Side-chain substitutions in a minibinder against an archaeal UPF0175 family protein

The starting design was a 69-residue minibinder that laid two helices against a UPF0175 family protein from Archaea. All structures and outcomes described here were computed, and none was measured by experiment.

Target sequence: METITIDLPKELIHVFKIRQKDLSKAVRESLAVELYRDGKISLGKAAEIAKMSKWEIFELLAAKKVPLQYYPEDLEQDIETLKKVLK

Starting design: NRKKETLKELKEGKKKLEELLEKANDSIRKIEAPEGEDDPLSLSDFEETRDNVEFLLRKIDRAIERVQQ

The binder's second helix supplied most of the interface. Its F55 sat against target L43, K54, W55 and F58, flanked by salt bridges from binder D51 to target K54 and from binder R58 to target E59. The first helix ran along target P72, L75, I79, L82, K83 and L86. Each trial made one substitution in the current lead, which at first was the starting design.

1. The binder was changed from T to I at position 49, where the second-helix threonine rested on target V85 and L86. Against the current lead, the predicted binding outcome was a wash. The variant could not be placed reliably on the target, so no contacts explained why a more hydrophobic side chain brought no benefit.

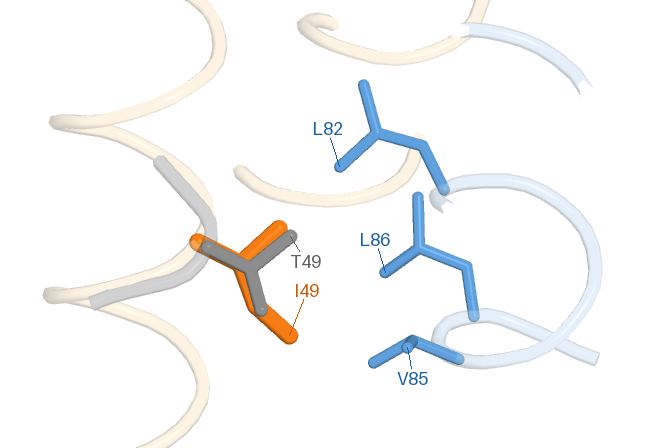
T to I at position 49 near target L82, V85 and L86, with the old side chain gray, the new one orange and target residues blue. Each close-up shows one of several predicted models, with close polar atoms joined by dashes; the text counts only contacts that most of the models share.

2. D to L at position 51 replaced a second-helix aspartate that formed a salt bridge with target K54 and a hydrogen bond to target W55. The computed effect on binding was detrimental. The new pose was uncertain, but a leucine side chain can make neither polar interaction, which may account for the loss.

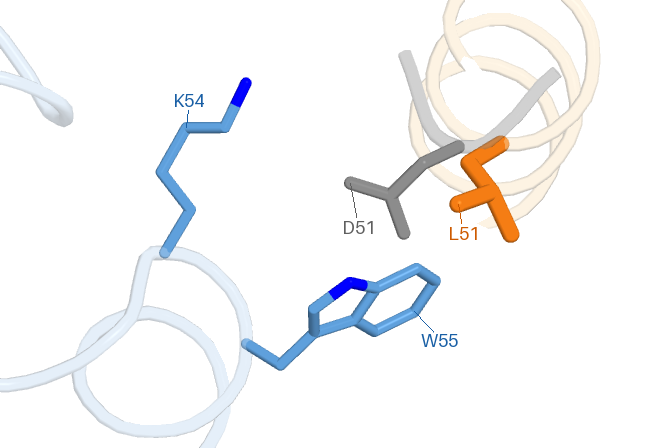
D to L at position 51, with target K54 and W55.

3. F to E at position 55 exchanged the second-helix ring lying against target L43, K54, W55 and F58 for an acid. The substitution made predicted binding weaker. No dependable structure emerged, though a carboxylate would be expected to suit this largely nonpolar patch poorly.

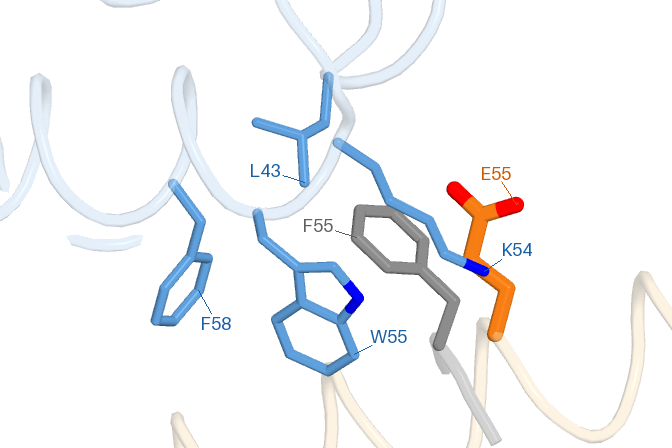
F to E at position 55, with target L43, K54, W55 and F58.

4. R to D at position 58 reversed the charge of a second-helix residue that lay on target W55 and F58 and paired with target E59. In the modelled complex, this was an affinity-reducing change. The aspartate's placement was unresolved, but a negative charge near target E59 could have been repelled.

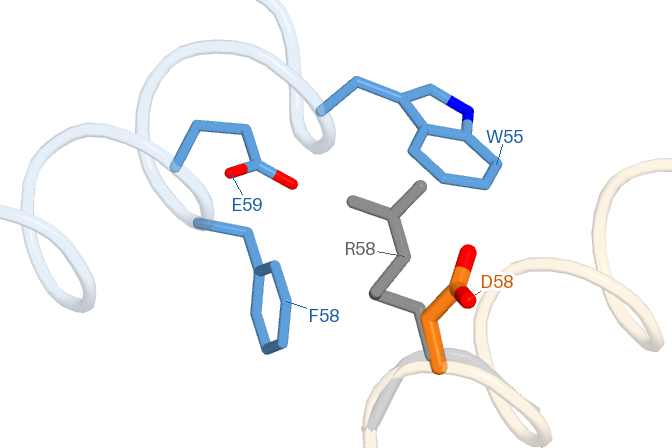
R to D at position 58, with the variant laid onto the earlier design's pose beside target W55, F58 and E59.

5. A to F at position 63 enlarged a second-helix residue that only grazed target L68 and Y70. Carrying it, the design was predicted to bind about as well as the current lead. Without a trustworthy pose, it was unclear whether the ring reached either neighbor.

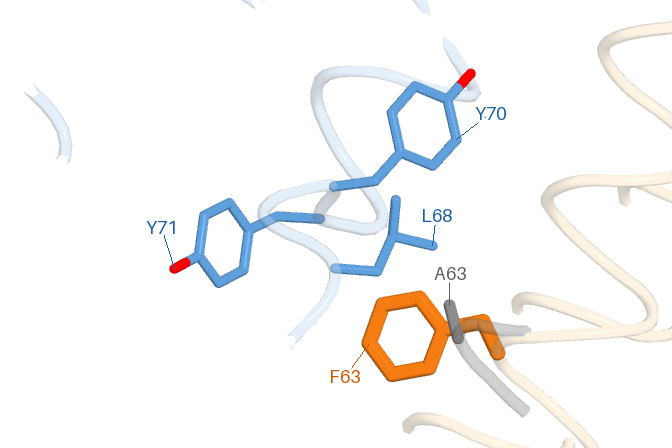
A to F at position 63, with target L68, Y70 and Y71.

6. Binding was next evaluated for L to Y at position 56, where the second-helix leucine contacted target D78 and L82. The substitution hurt predicted binding. The geometry remained uncertain, but tyrosine may have been too bulky or too polar for the space. The starting design was still the current lead.

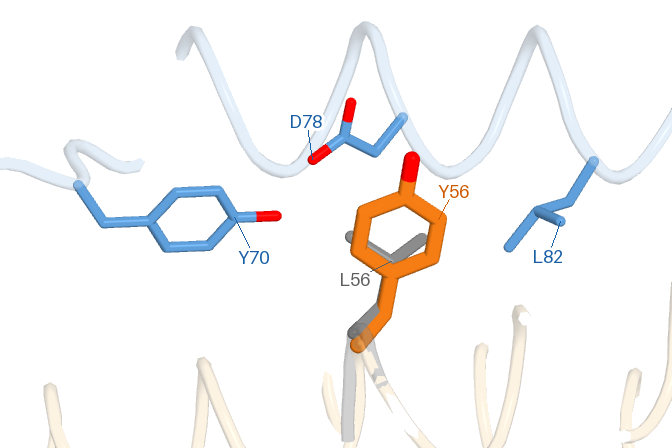
L to Y at position 56, with target Y70, D78 and L82.

7. R to E at position 66, near the end of the second helix, replaced an arginine that just brushed P67 and L68 in a target loop. The predicted outcome was a large gain, and the variant became the current lead. The glutamate settled against both residues and hydrogen-bonded to the backbone of target L68, while binder R62 took over from binder K59 in touching that leucine. Removing the long, positive side chain may have allowed a closer fit against the loop, although this trial alone could not separate packing from hydrogen bonding.

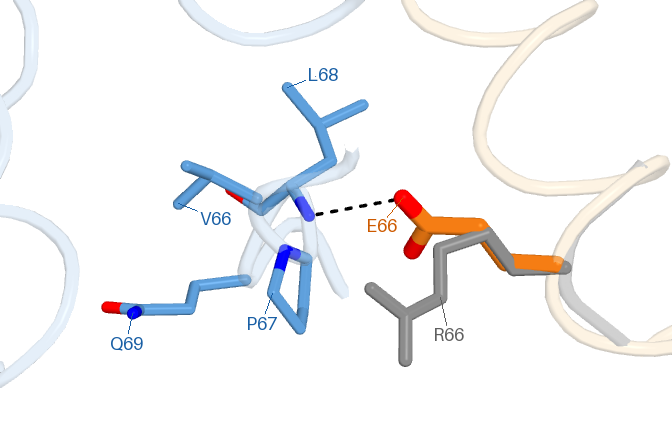
R to E at position 66, with target V66, P67, L68 and Q69.

8. K to I at position 59 altered a second-helix lysine that leaned on target F58 and Y70. The computed effect on binding was neutral, and the lysine stayed. Isoleucine met the same rings, and binder A24 picked up contact with target L86. The rings probably accepted either side chain's hydrocarbon surface.

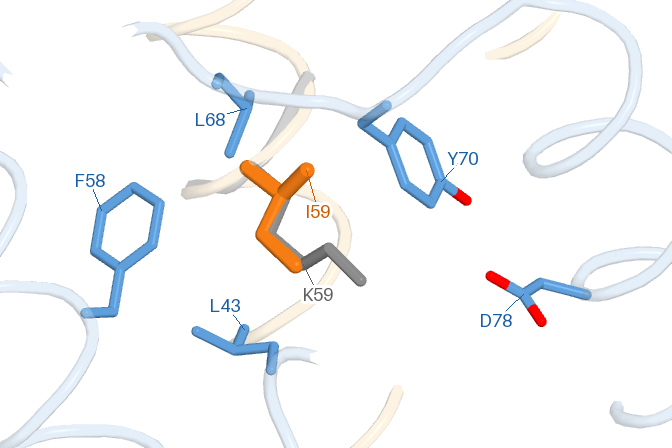
K to I at position 59, with target L43, F58, L68, Y70 and D78.

9. L to V at position 17 shortened a first-helix side chain resting on target I79. This made predicted binding stronger, and the substitution was carried forward. Valine still touched target I79, while binder L20 gained target L82 and binder L56 shifted from target L82 to Y70 and L75. The smaller residue may have let its neighbors settle more favorably.

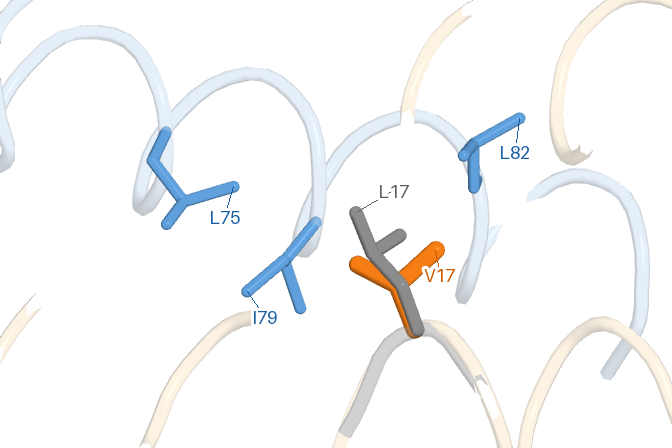
L to V at position 17, with target L75, I79 and L82.

10. D to Q at position 51 put a neutral amide in place of the aspartate that engaged target K54 and W55. The change was modelled as affinity-reducing and was dropped. Glutamine found no lasting partner, and binder T49, E54 and L56 lost touch with target V85, W55 and L75, respectively. Together with the leucine variant, this suggested a need for a short, negatively charged side chain, with polarity alone falling short.

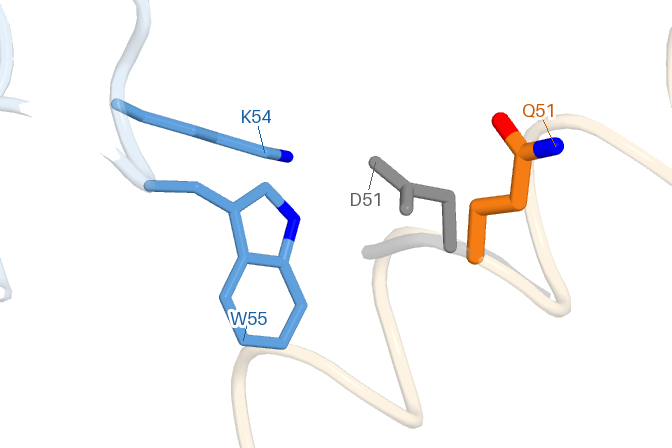
D to Q at position 51, with target K54 and W55.

11. R to A at position 58 trimmed away the arginine that covered target W55 and F58 and bridged to target E59. With alanine, the design was predicted to bind much like the current lead, which was kept. Alanine still touched both rings. Binder K59 gained target L68 and binder R62 hydrogen-bonded to the backbone of target F58, while binder E54 lost target W55. The salt bridge thus seemed dispensable, and the earlier penalty more likely came from introducing aspartate.

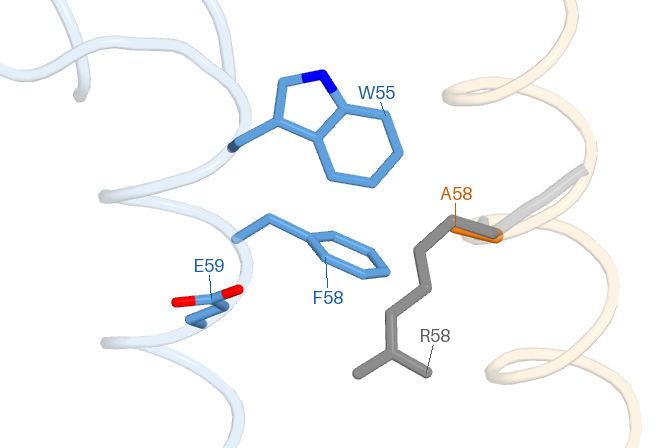
R to A at position 58, with target W55, F58 and E59.

12. Binding was evaluated for V to I at position 53, a second-helix site in contact with target L82. The substitution neither helped nor hurt predicted binding and was set aside. Isoleucine touched the same leucine, and its extra carbon apparently found nothing more to cover.

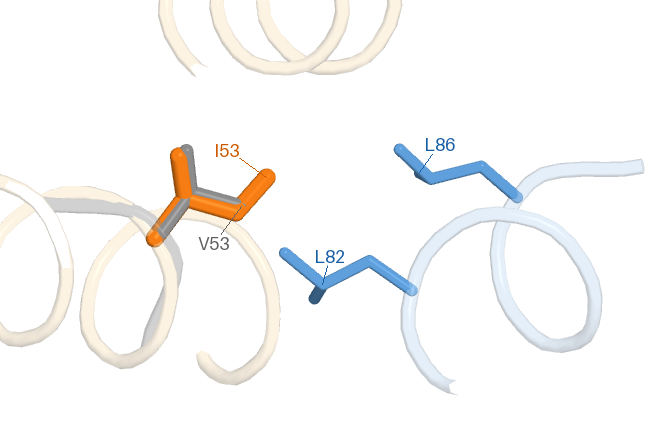
V to I at position 53, with target L82 and L86.

13. S to R at position 27 lengthened a first-helix residue that had no consistent contact with the target. The computed outcome was a wash, leaving the current lead in place. Arginine hydrogen-bonded to the backbone of target L86 and K87, and binder A24 gained target L86. Bonds at an exposed chain end compete with water and may have been worth little.

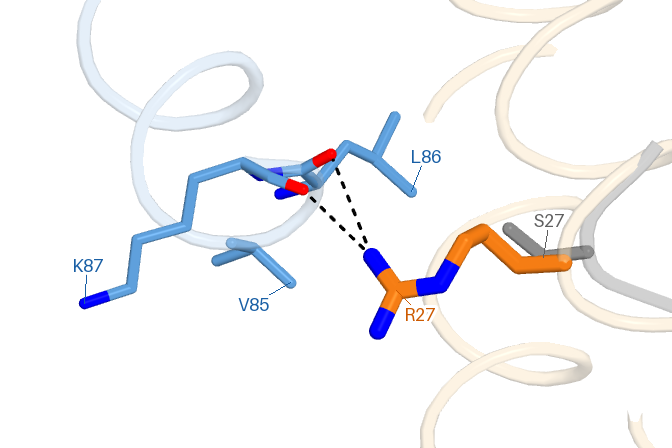
S to R at position 27, with target V85, L86 and K87.

14. E to P at position 5 replaced a glutamate in the binder's N-terminal loop that had no stable hold on the target. The predicted effect on binding was favorable, and the variant became the current lead. Proline lay against target Y71 and P72, while binder R2 reached target Y71 and formed salt bridges with target E73 and D74. Binder T6, E9 and L10 let go of target P72. Exchanging an acid for a nonpolar residue near this acidic stretch plausibly helped the loop lie differently.

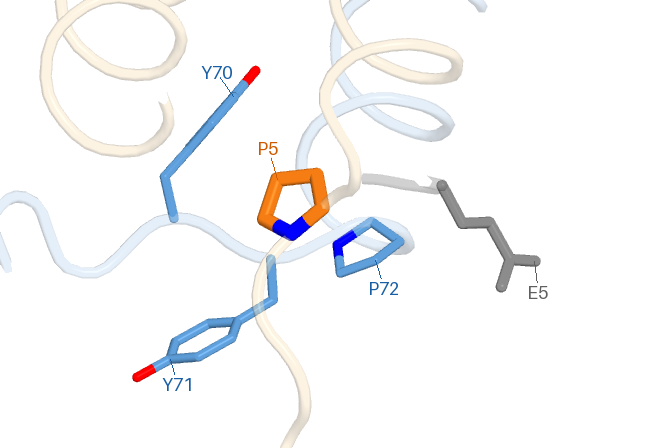
E to P at position 5, with the old binder laid onto the new pose beside target Y70, Y71 and P72.

15. E to L at position 66 removed the glutamate that sat against target P67 and L68 and hydrogen-bonded to the latter's backbone. This made predicted binding no different, and glutamate was retained. Leucine preserved the packing without the hydrogen bond, and binder R2 lost its salt bridge to target D74. The earlier gain here therefore probably owed more to packing, or to removing arginine, than to the carboxylate.

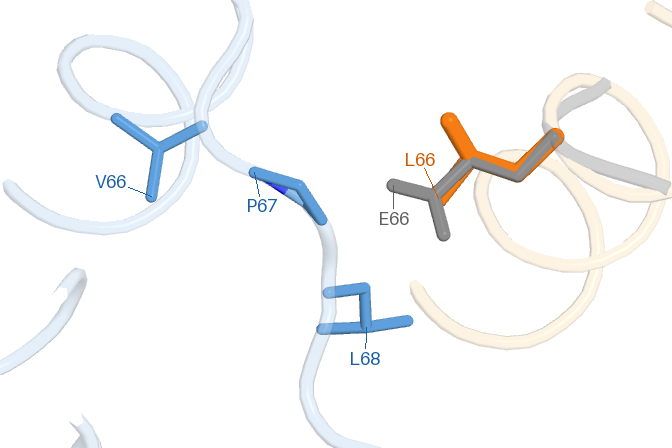
E to L at position 66, with target V66, P67 and L68.

16. F to E at position 55 was tried again in the current lead, where the ring still contacted target L43, K54, W55 and F58. In the modelled complex, it was a strongly affinity-reducing change and was rejected. Glutamate only skimmed target K54. Binder D51 lost its bonds to target K54 and W55, and binder A24 lost target L86. The ring appeared both to cover the hydrophobic patch and to keep nearby polar contacts aligned.

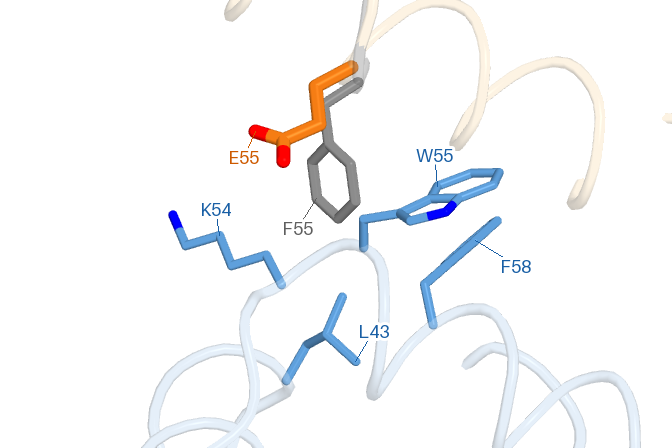
F to E at position 55, with target L43, K54, W55 and F58.

17. P to F at position 5 put an aromatic ring where the loop proline met target Y71 and P72. Carrying it, the design was expected to bind about as well as the current lead, so proline stayed. Phenylalanine spread across target Y70, Y71, P72 and L75, and binder L56 traded target I79 for Y70 and L75. Binder K4 lost target Y71 and its hydrogen bond to the backbone of target L68. These gains and losses may have cancelled.

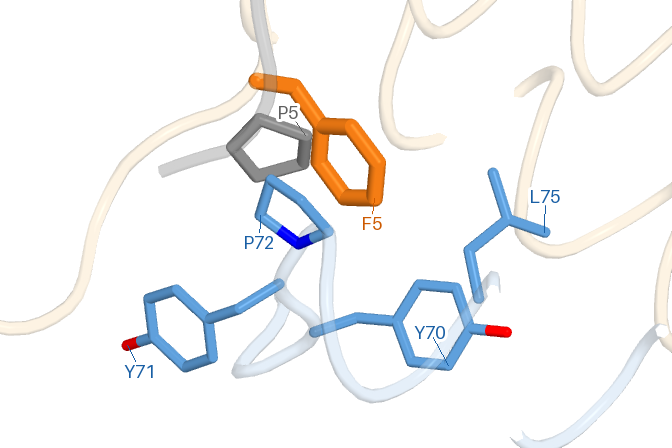
P to F at position 5, with target Y70, Y71, P72 and L75.

18. Binding was evaluated for N to H at position 52, where the second-helix asparagine hydrogen-bonded to target K54. The substitution hurt predicted binding and was discarded. Histidine made only glancing contact with target K54 and L82. Binder R2 lost its salt bridge to target D74, and binder A24 and L56 lost target L86 and I79, respectively. The larger ring probably could not offer the lysine an acceptor in the same place.

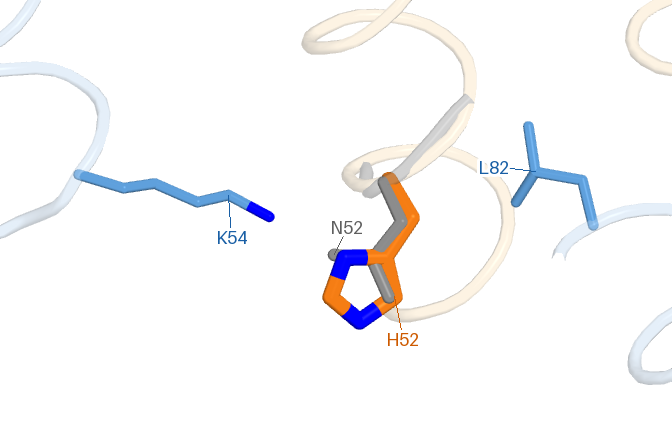
N to H at position 52, with target K54 and L82.

19. F to L at position 46 shrank a second-helix side chain resting on target L86. Against the current lead, the predicted outcome was a wash, and phenylalanine was kept. Leucine scarcely reached target L86, but binder K23 came into contact with it and may have compensated.

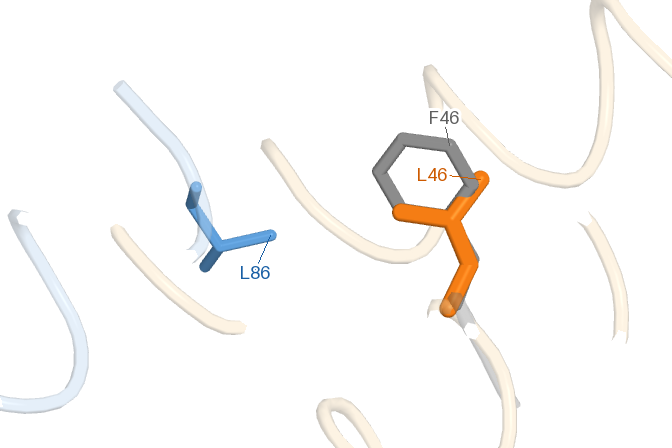
F to L at position 46, with target L86.

The best design overall came from trial 14 and combined R to E at position 66, L to V at position 17 and E to P at position 5. Its predicted binding was far better than that of the starting design, and its interface was modelled with confidence.

Final design: NRKKPTLKELKEGKKKVEELLEKANDSIRKIEAPEGEDDPLSLSDFEETRDNVEFLLRKIDRAIEEVQQ

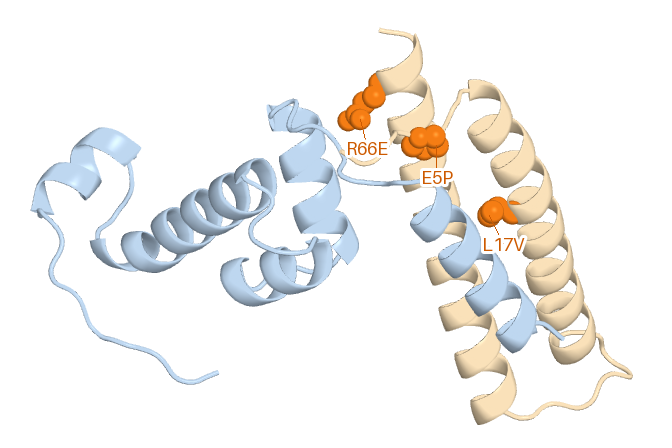
The whole final complex, with the target pale blue, the binder pale orange and the side chains that differ from the start as orange spheres.

At the center of the interface, the predictions favored a binder with phenylalanine at position 55 against target L43, K54, W55 and F58, supported by aspartate at 51 and asparagine at 52 to engage target K54. Along the target helix bearing I79 and L82, they favored modest aliphatic side chains: valine over leucine at binder position 17, and leucine over tyrosine at 56. Target P67 and L68 were suited by glutamate or leucine in place of arginine at binder position 66, and target Y71 and P72 by proline or phenylalanine in place of glutamate at binder position 5.

The predictions argued against an acid at binder position 55 or 58, loss of the charge at 51, and a bulky ring at 52 or 56. The substitutions tried at binder positions 27, 46, 49, 53, 59 and 63 made little computed difference, even when they added contacts.